Design review of a minibinder against cellular retinoic acid-binding protein 1

The binder covered an exposed strand edge, a neighbouring helix and the largely hydrophobic surface between them on cellular retinoic acid-binding protein 1 from Osteoglossocephalai. Its own strand paired with that edge, while its two helices lay across the adjoining side chains. All structures and outcomes described here were predictions from a structural model, unverified by measurement.

Target sequence: MPVDYSGTWDIVSNVNFEGYMVALGIDFATRKIASMLKPQKVIKQDGDCFTIKTFTTFKNYESLFKIGEEVKEVTKGMDNRTCHTVVNWEDDKLVCVQKGEKKNRGWTHWIHGDELHLNMSLDGDETQQMYLLKTWRPLQGVTFFCHHNTLTWQMSYPRALFYFIKYLEKLSTKCNLHFP

Starting binder, 65 residues: GFSPAEMVKINKYLKAFLAAAKEAMRENGGEHPTTITVTFETEEDAELFAAYMREKLKQDFGIDQ

Structure prediction before any mutation:
Amino acid sequence: MPVDYSGTWDIVSNVNFEGYMVALGIDFATRKIASMLKPQKVIKQDGDCFTIKTFTTFKNYESLFKIGEEVKEVTKGMDNRTCHTVVNWEDDKLVCVQKGEKKNRGWTHWIHGDELHLNMSLDGDETQQMYLLKTWRPLQGVTFFCHHNTLTWQMSYPRALFYFIKYLEKLSTKCNLHFP
Amino acid sequence: GFSPAEMVKINKYLKAFLAAAKEAMRENGGEHPTTITVTFETEEDAELFAAYMREKLKQDFGIDQ
């Protein structure tokens, strides 16, 4: 099973976004506004089909793609250029090539734990962004019940066990720091 | 809430449950539906831990079982 990118992700760092925006030809005033934004990404992954919605206080945009399928993309919310864009898996990473006016344009998303990482690149300029997972998956796929001296947890959706472990770790830390 | 004596038991069982969950992760990678069963020393201990977990899921996520 490939990694599941689904979730709500809040940005926590953004390195050299100014350089990337300058390379795209984005004007000074717009770059200053964009540098102050705290984007939230909402990713829905259904097999090889992805929806990535990006929300800010300034502009919102949406990207849809299917792995291996080249599509015409307009980079709305950035430089509004037309690209011929394809996204493929490289191991667990989503790797995007954006062919158009700007050379060597693309991006890579990957997950490490509860961190979503994004590199966006263009002709020698790169930005690195990191997001943290804001919400856990809902209980509909995670239930438990008690029978005599046993407790049974059922985790009925992919990666439920991963999120369960993260939650137990959080609870264990809070318990150790308690004060009566 | 839970008494200090109850919290000592809860913390013990949280650590045991976390260990069981990590073992399950090593065995199947966490990519498939899975079931984890933990056996407690007494029925009262199992019910105590279940009550704690229900309260925490409700508090943290608004989840009712």
């Amino acid at each position: 099973m490939p990694v599941d990118y689904s979730g709500t992700w809040d940005i926590v760092s953004n390195v050299n976004f100014e350089g990337y925006m300058v390379a795209l030809g984005i004007d000074f005033a717009t770059r200053k506004i964009a540098s102050m934004l705290k984007p939230q990404k909402v990713i829905k992954q259904d097999g090889d089909c992805f929806t990535i919605k990006t929300f800010t206080t300034f502009k919102n945009y949406e990207s849809l793609f299917k792995i291996g399928e080249e599509v015409k993309e307009v980079t709305k919310g950035m430089d509004n250029r037309t690209c011929h864009t394809v996204v493929n898996w490289e191991d667990d990473k989503l790797v995007c090539v954006q062919k158009g006016e700007k050379k060597n344009r693309g991006w890579t998303h990957w997950i490490h734990g509860d961190e979503l990482h994004l590199n966006m690149s263009l002709d020698g300029d790169e930005t690195q962004q990191m997001y943290l997972l804001k919400t856990w998956r809902p209980l509909q796929g995670v239930t438990f019940f008690c029978h005599h001296n046993t407790l049974t947890w059922q985790m009925s959706y992919p990666r439920a066990l991963f999120y369960f472990i993260k939650y137990l770790e959080k609870l264990s830390t809070k318990c150790n720091l308690h004060f009566p | 809430g839970f008494s200090p004596a109850e919290m000592v038991k809860i913390n013990k069982y949280l650590k045991a449950f976390l260990a069981a969950a990590k073992e399950a992760m090593r065995e199947n990678g966490g990519e498939h539906p899975t079931t984890i069963t933990v056996t407690f020393e007494t029925e009262e201990d199992a019910e105590l831990f279940a009550a704690y977990m229900r309260e925490k899921l409700k508090q943290d996520f608004g989840i009712d079982q």

Each design was made from the parent sequence, meaning the best one up to that point, and only changes that improved on it were carried forward.

The first design combined p.Asp60Glu and p.Ile63Glu. Binder Asp60, in the second helix, had hydrogen-bonded to target Tyr167, and loop residue Ile63 had rested on target Leu139. In this model, the pair appeared to leave the binder worse at binding. Glu60 still touched Tyr167 but lacked the hydrogen bond, and Glu63 found no steady partner. Either loss could have mattered, and this design alone could not separate them.

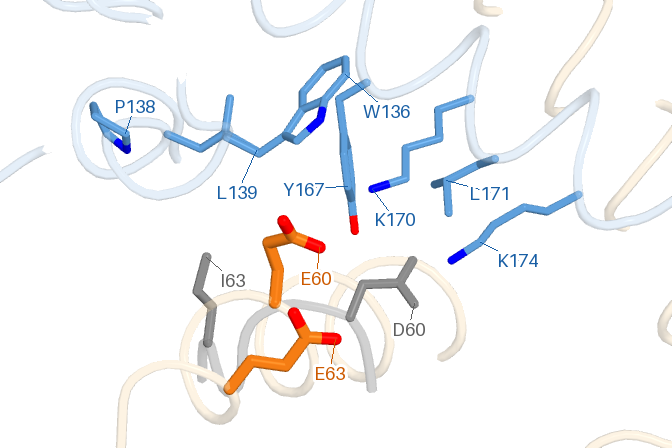
The p.Asp60Glu and p.Ile63Glu changes near target Leu139 and Tyr167, with old side chains gray, new ones orange and target residues blue. The close-ups each come from a single predicted structure, whose polar contacts are dashed; the text goes by what most predictions agree on, which may be fewer bonds.

The change p.Phe40Trp enlarged a binder loop residue that had touched target Asn149 and Leu151 and bonded to Asn149 through its backbone. The variant's predicted affinity, set against the parent sequence, came out about even. Trp40 stopped packing against Asn149 but kept Leu151 and the backbone bonding, which probably worked with either ring.

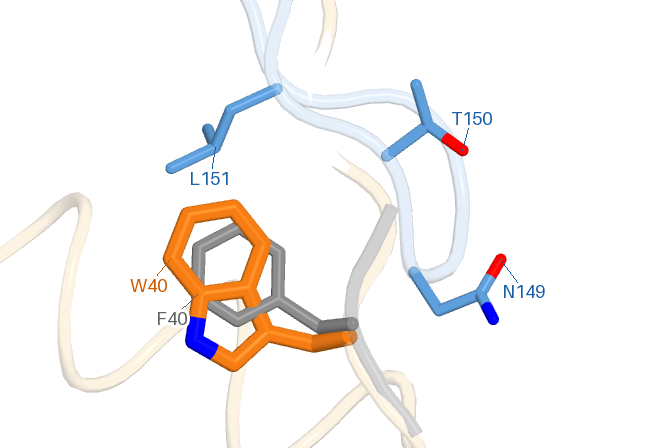
The p.Phe40Trp change beside target Asn149, Thr150 and Leu151.

In the binder's first helix, p.Asn11Gln lengthened a side chain that had touched target Cys175 and hydrogen-bonded to Asn176. Predicted affinity stayed about the same. Gln11 kept those interactions, suggesting that the site had room for a longer amide but gained nothing from it.

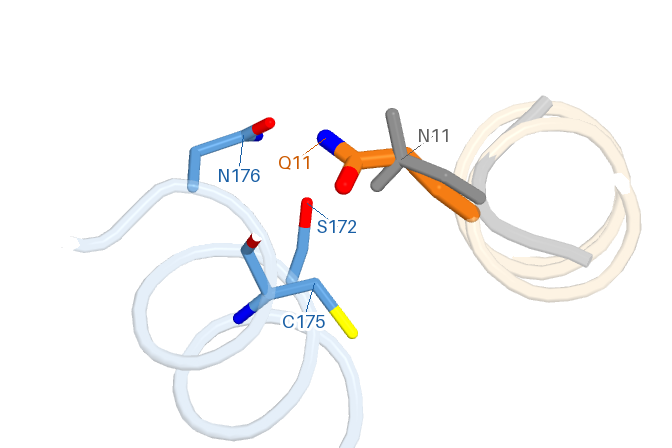
The p.Asn11Gln change beside target Ser172, Cys175 and Asn176.

Next, p.Ile63Glu alone replaced the binder isoleucine that had lain against target Leu139. With this change, the complex was predicted to be about as stable as before. Glu63 again made no lasting contact, so this packing seemed dispensable. The earlier setback therefore more likely came from p.Asp60Glu, alone or in combination.

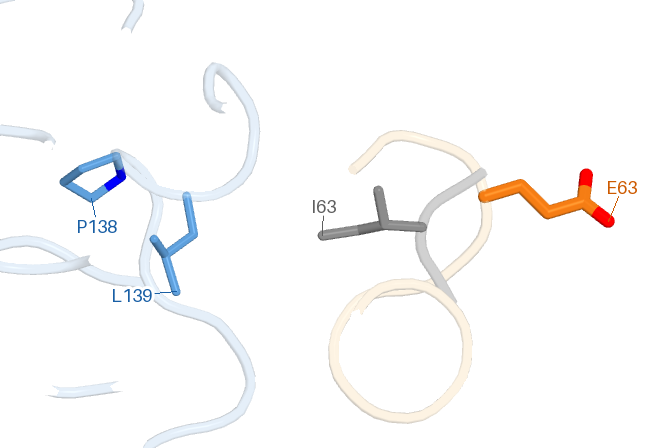
The p.Ile63Glu change near target Pro138 and Leu139.

Another design paired p.Lys22Arg with p.Leu57Met. In the binder's first helix, Lys22 had touched target Ile165 and formed a salt bridge with Glu169; in the second, Leu57 had sat among target Phe144, Trp153 and Tyr167. After these changes, the binder showed a gain in predicted affinity, and it became the parent sequence. Arg22 kept the salt bridge and lay against Glu169, while Met57 contacted target Val142. Further away, binder Asn11 gained a hydrogen bond to the backbone of target Phe179, and binder Lys15 to target Asn176. Arginine's broad charged group or methionine's flexibility may have improved the fit, but neither was tested alone.

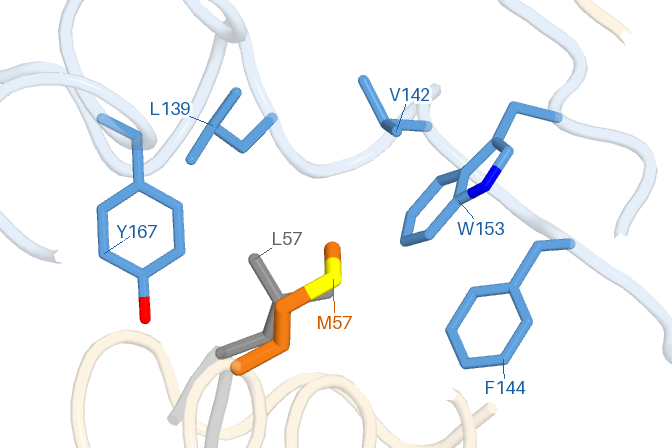
The p.Leu57Met change among target Val142, Phe144, Trp153 and Tyr167.

The next change to consider was p.Met53Gly, in the binder's second helix, where methionine had reached target Phe144, Trp153, Phe164, Leu168 and Leu171. It hurt predicted binding. Gly53 only grazed Phe144, although binder Val38 and Phe49 now met Trp153. Removing the side chain probably left a hydrophobic hollow unfilled, and glycine may also have loosened the helix.

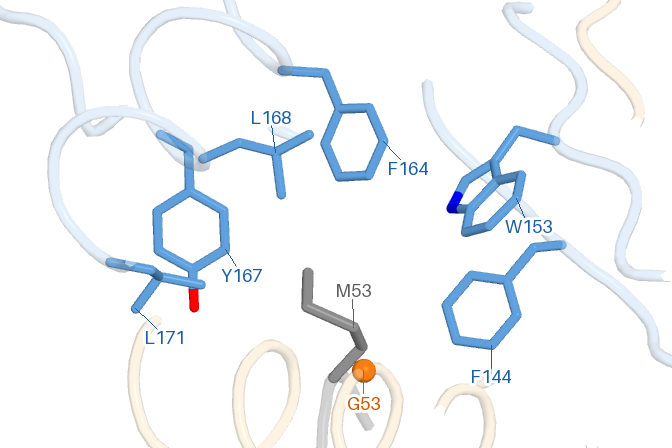
The p.Met53Gly change among target Phe144, Trp153, Phe164 and Leu171.

The changes p.Pro33Val and p.Asp60Trp came together. Binder Pro33, in the loop before the strand, had touched target Leu161, and Asp60 had bonded to target Tyr167. In this model, they appeared to leave the binder far worse at binding. It could not be placed reliably on the target, so no new contacts could be read. Lost loop rigidity or a bulky ring in place of aspartate were possible causes.

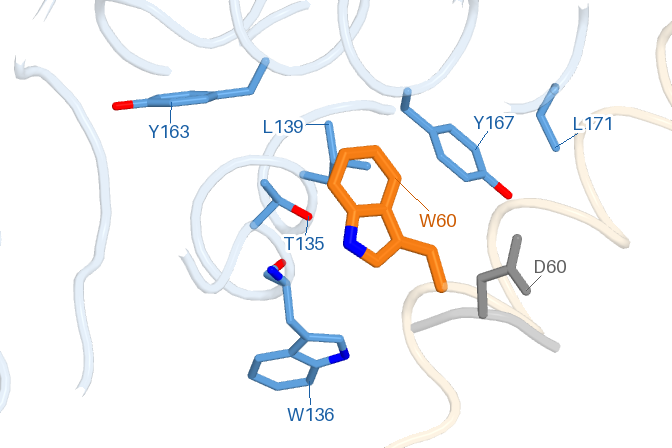
The p.Asp60Trp change near target Trp136, Leu139 and Tyr167, with the variant laid onto the earlier design's pose.

Near the start of the binder's first helix, p.Pro4Phe replaced a residue that had only brushed target Phe179. Modelled affinity came out roughly level with that of the parent sequence. Phe4 did settle against Phe179, but an aromatic contact at this margin of the interface apparently added little.

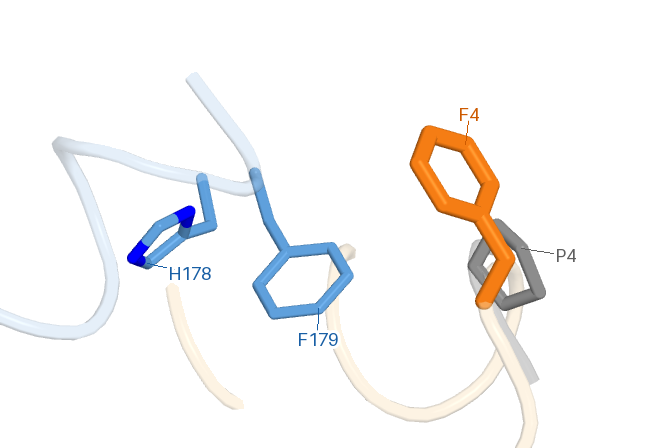
The p.Pro4Phe change beside target His178 and Phe179.

Further along that helix, p.Leu14Gln altered a leucine that had rested on target Leu171 and Cys175. Predicted affinity went down. Gln14 kept only Leu171, and binder Asn11 and Lys15 lost their hydrogen bonds to the target. A polar amide probably suited this nonpolar patch poorly and unsettled its neighbours.

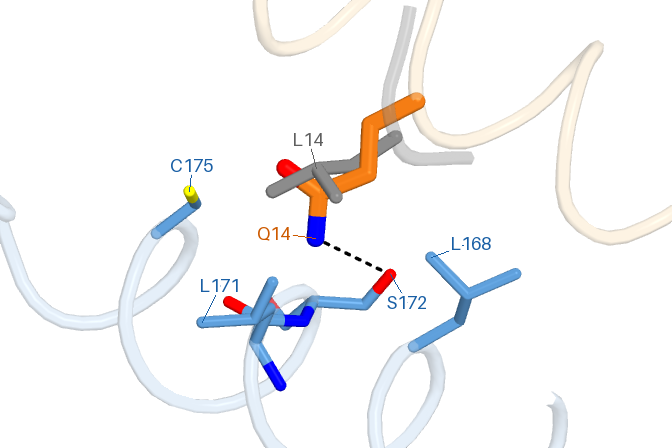
The p.Leu14Gln change facing target Leu171, Ser172 and Cys175.

The change p.His32Ile fell on a binder loop residue that had touched target Pro158. With isoleucine there, the complex was expected to be less stable. Ile32 kept Pro158 and also reached target Leu161, while distant contacts with target Cys175 and Phe179 dropped away. These mixed shifts did not clearly explain the result.

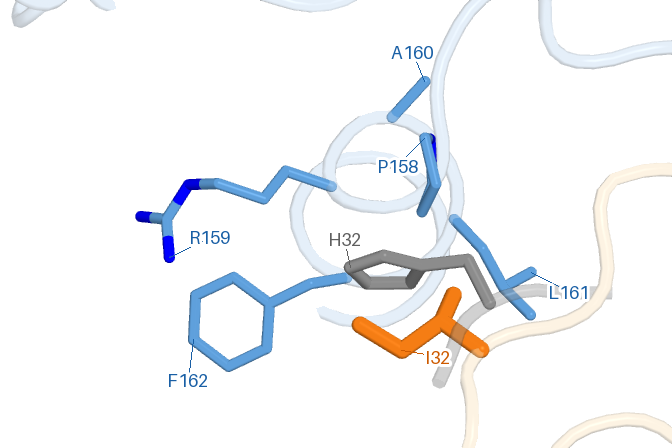
The p.His32Ile change near target Pro158 and Leu161.

A further design joined p.Pro33Phe to p.Ala50Met. Binder Pro33 had contacted target Leu161, and Ala50, in the second helix, had contacted target Leu151. After these changes, the binder showed a large loss in predicted affinity. Phe33 merely skimmed target Met155 and Ser156, Met50 touched target Phe144 as well as Leu151, and hydrogen bonding to target Asn176 and Phe179 disappeared. Proline may have been shaping the loop, though the extra bulk at position 50 could equally have shifted the binder.

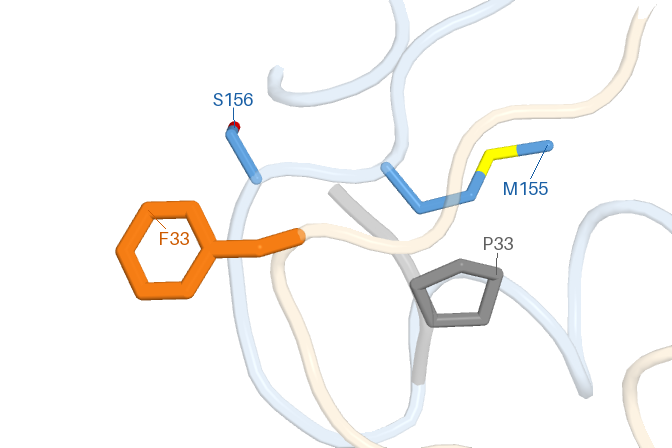
The p.Pro33Phe change near target Met155 and Ser156, with the old binder laid onto the new pose.

Then came p.Ala46Arg, in the binder's second helix, where alanine had touched target Asn149. It helped predicted binding and was carried forward. Arg46 lay along target Cys146, Asn149 and Thr150 and hydrogen-bonded to the backbone of His148. Its length probably let it span the gap to this target loop and offer a donor to a backbone carbonyl.

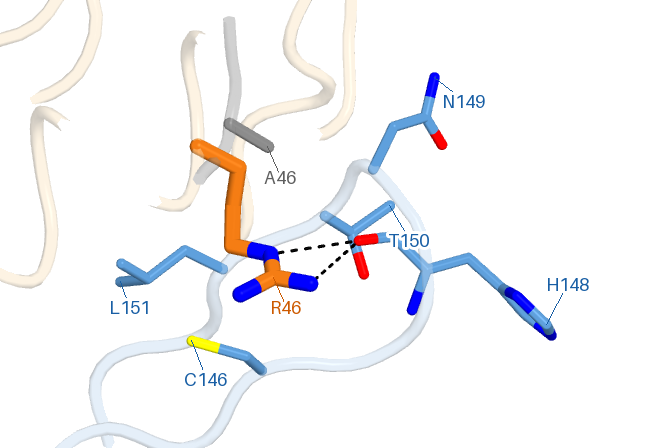
The p.Ala46Arg change beside target Cys146, His148, Asn149 and Thr150.

The changes p.Asn11Thr and p.Ala21Ile both lay in the binder's first helix. Asn11 had touched target Cys175 and bonded to Ser172 and Asn176, while Ala21 had fitted against target Phe164 and Ile165. In this model, the pair appeared to weaken binding. Thr11 kept Cys175 without the hydrogen bonds, and Ile21 kept only Ile165. Threonine may have been too short or isoleucine too bulky; their effects were not separated.

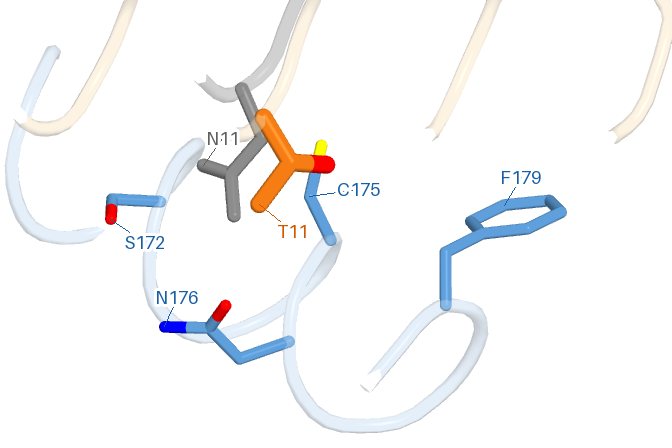
The p.Asn11Thr change facing target Ser172, Cys175 and Asn176.

With p.Arg46His, a ring replaced the binder arginine that had stretched along target Cys146, Asn149 and Thr150 and bonded to His148. Set against the parent sequence, computed affinity came out far behind. No dependable bound arrangement emerged. Histidine plausibly lacked arginine's reach while being harder to accommodate than alanine.

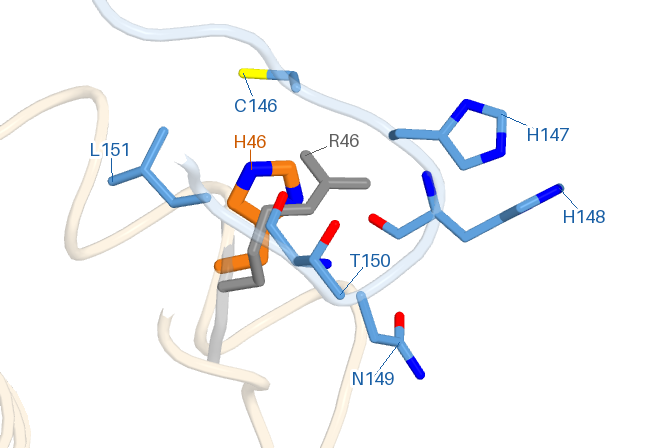
The p.Arg46His change near target Cys146, His148 and Asn149.

In the binder's second helix, p.Tyr52Leu replaced a ring that had made only glancing contact with target Leu171 and Cys175. Predicted affinity fell. Leu52 had no persistent target contact, binder Pro4 parted from target Phe179, and binder Leu14 from target Ser172. The tyrosine may have helped indirectly by supporting the first helix.

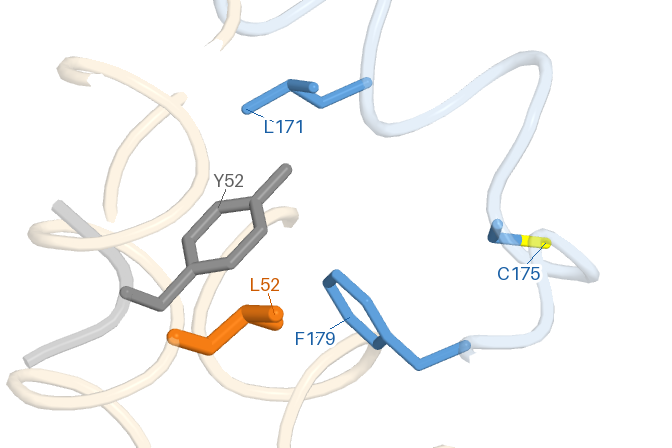
The p.Tyr52Leu change near target Leu171, Cys175 and Phe179.

The next design carried p.Ile36Ala and p.Ala50Pro. Ile36, on the binder's strand, had paired with the backbone of target Trp153 and touched Met155, while binder Ala50 by then lay against target Phe144. With both changes, the complex was predicted to be far less stable. The binder's position was too uncertain to assign contacts. Proline could have disrupted the second helix, and alanine could have undermined packing around the strand.

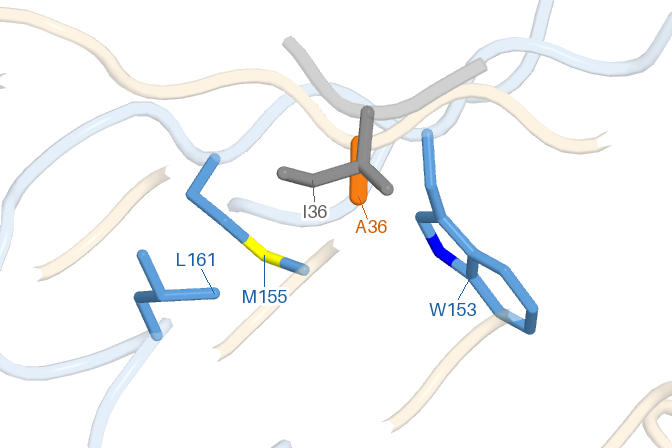
The p.Ile36Ala change beside target Trp153, Met155 and Leu161.

The change p.Phe17Asn put a small amide in the binder's first helix, where the ring had contacted target Leu151 and Trp153. After it, the binder showed a gain in predicted affinity over the parent sequence, and the change was kept. Asn17 hydrogen-bonded to Trp153, binder Ile36 now packed against that tryptophan, and binder Leu14 regained target Cys175. The smaller residue may have given Trp153 a polar partner while letting its neighbours close in.

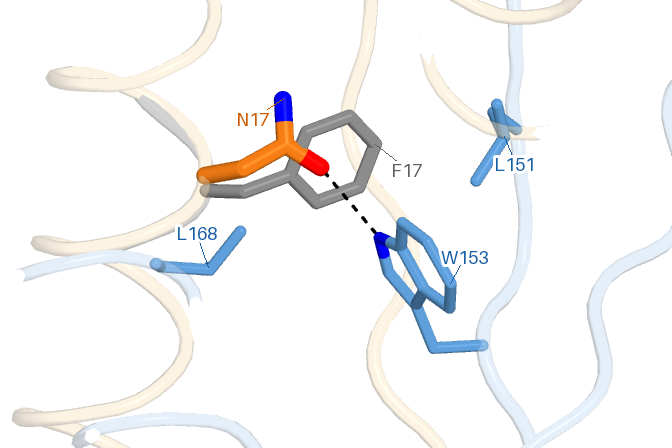
The p.Phe17Asn change beside target Leu151, Trp153 and Leu168.

That design was the best overall. It carried p.Phe17Asn, p.Lys22Arg, p.Ala46Arg and p.Leu57Met, had a confidently modelled interface, and was predicted to bind far better than the starting binder.

Final binder: GFSPAEMVKINKYLKANLAAAREAMRENGGEHPTTITVTFETEEDRELFAAYMREKMKQDFGIDQ

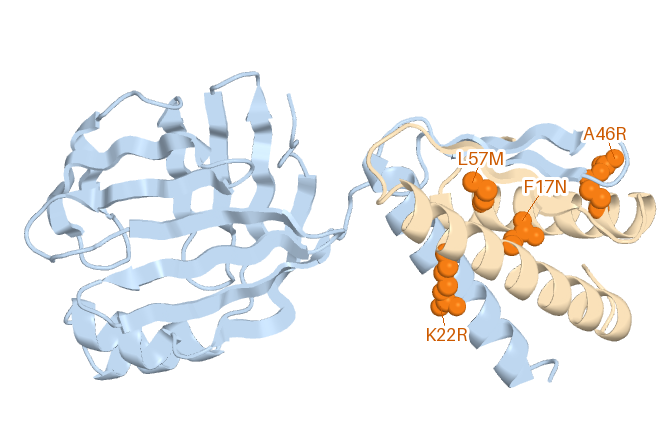
The whole final complex, with the target pale blue, the binder pale orange and side chains that differ from the start as orange spheres.

The predictions favored a binder whose backbone at positions 34, 36, 38 and 40 paired with target Met155, Trp153, Leu151 and Asn149. Beside that strand, they favored hydrophobic side chains at binder Leu14 and Met53, covering the target surface around Leu171 and Phe144. Binder Leu18, Ala21 and Met25 continued the cover along the target helix, though none was tested alone. Polar residues were favored where they reached a specific partner: binder Asn17 at target Trp153, Arg46 at the target's His148 backbone, and probably an amide at position 11 for target Asn176 and Asp60 for target Tyr167. Binder Arg22 and Met57 were supported only as a pair.

The predictions argued against glycine at binder position 53, glutamine at 14, histidine at 46, isoleucine at 32 and leucine at 52. They also counselled caution at Pro33 and Ala50, whose replacements fared far worse, though always alongside another change. Positions 4, 40 and 63 tolerated the substitutions tried without any predicted benefit.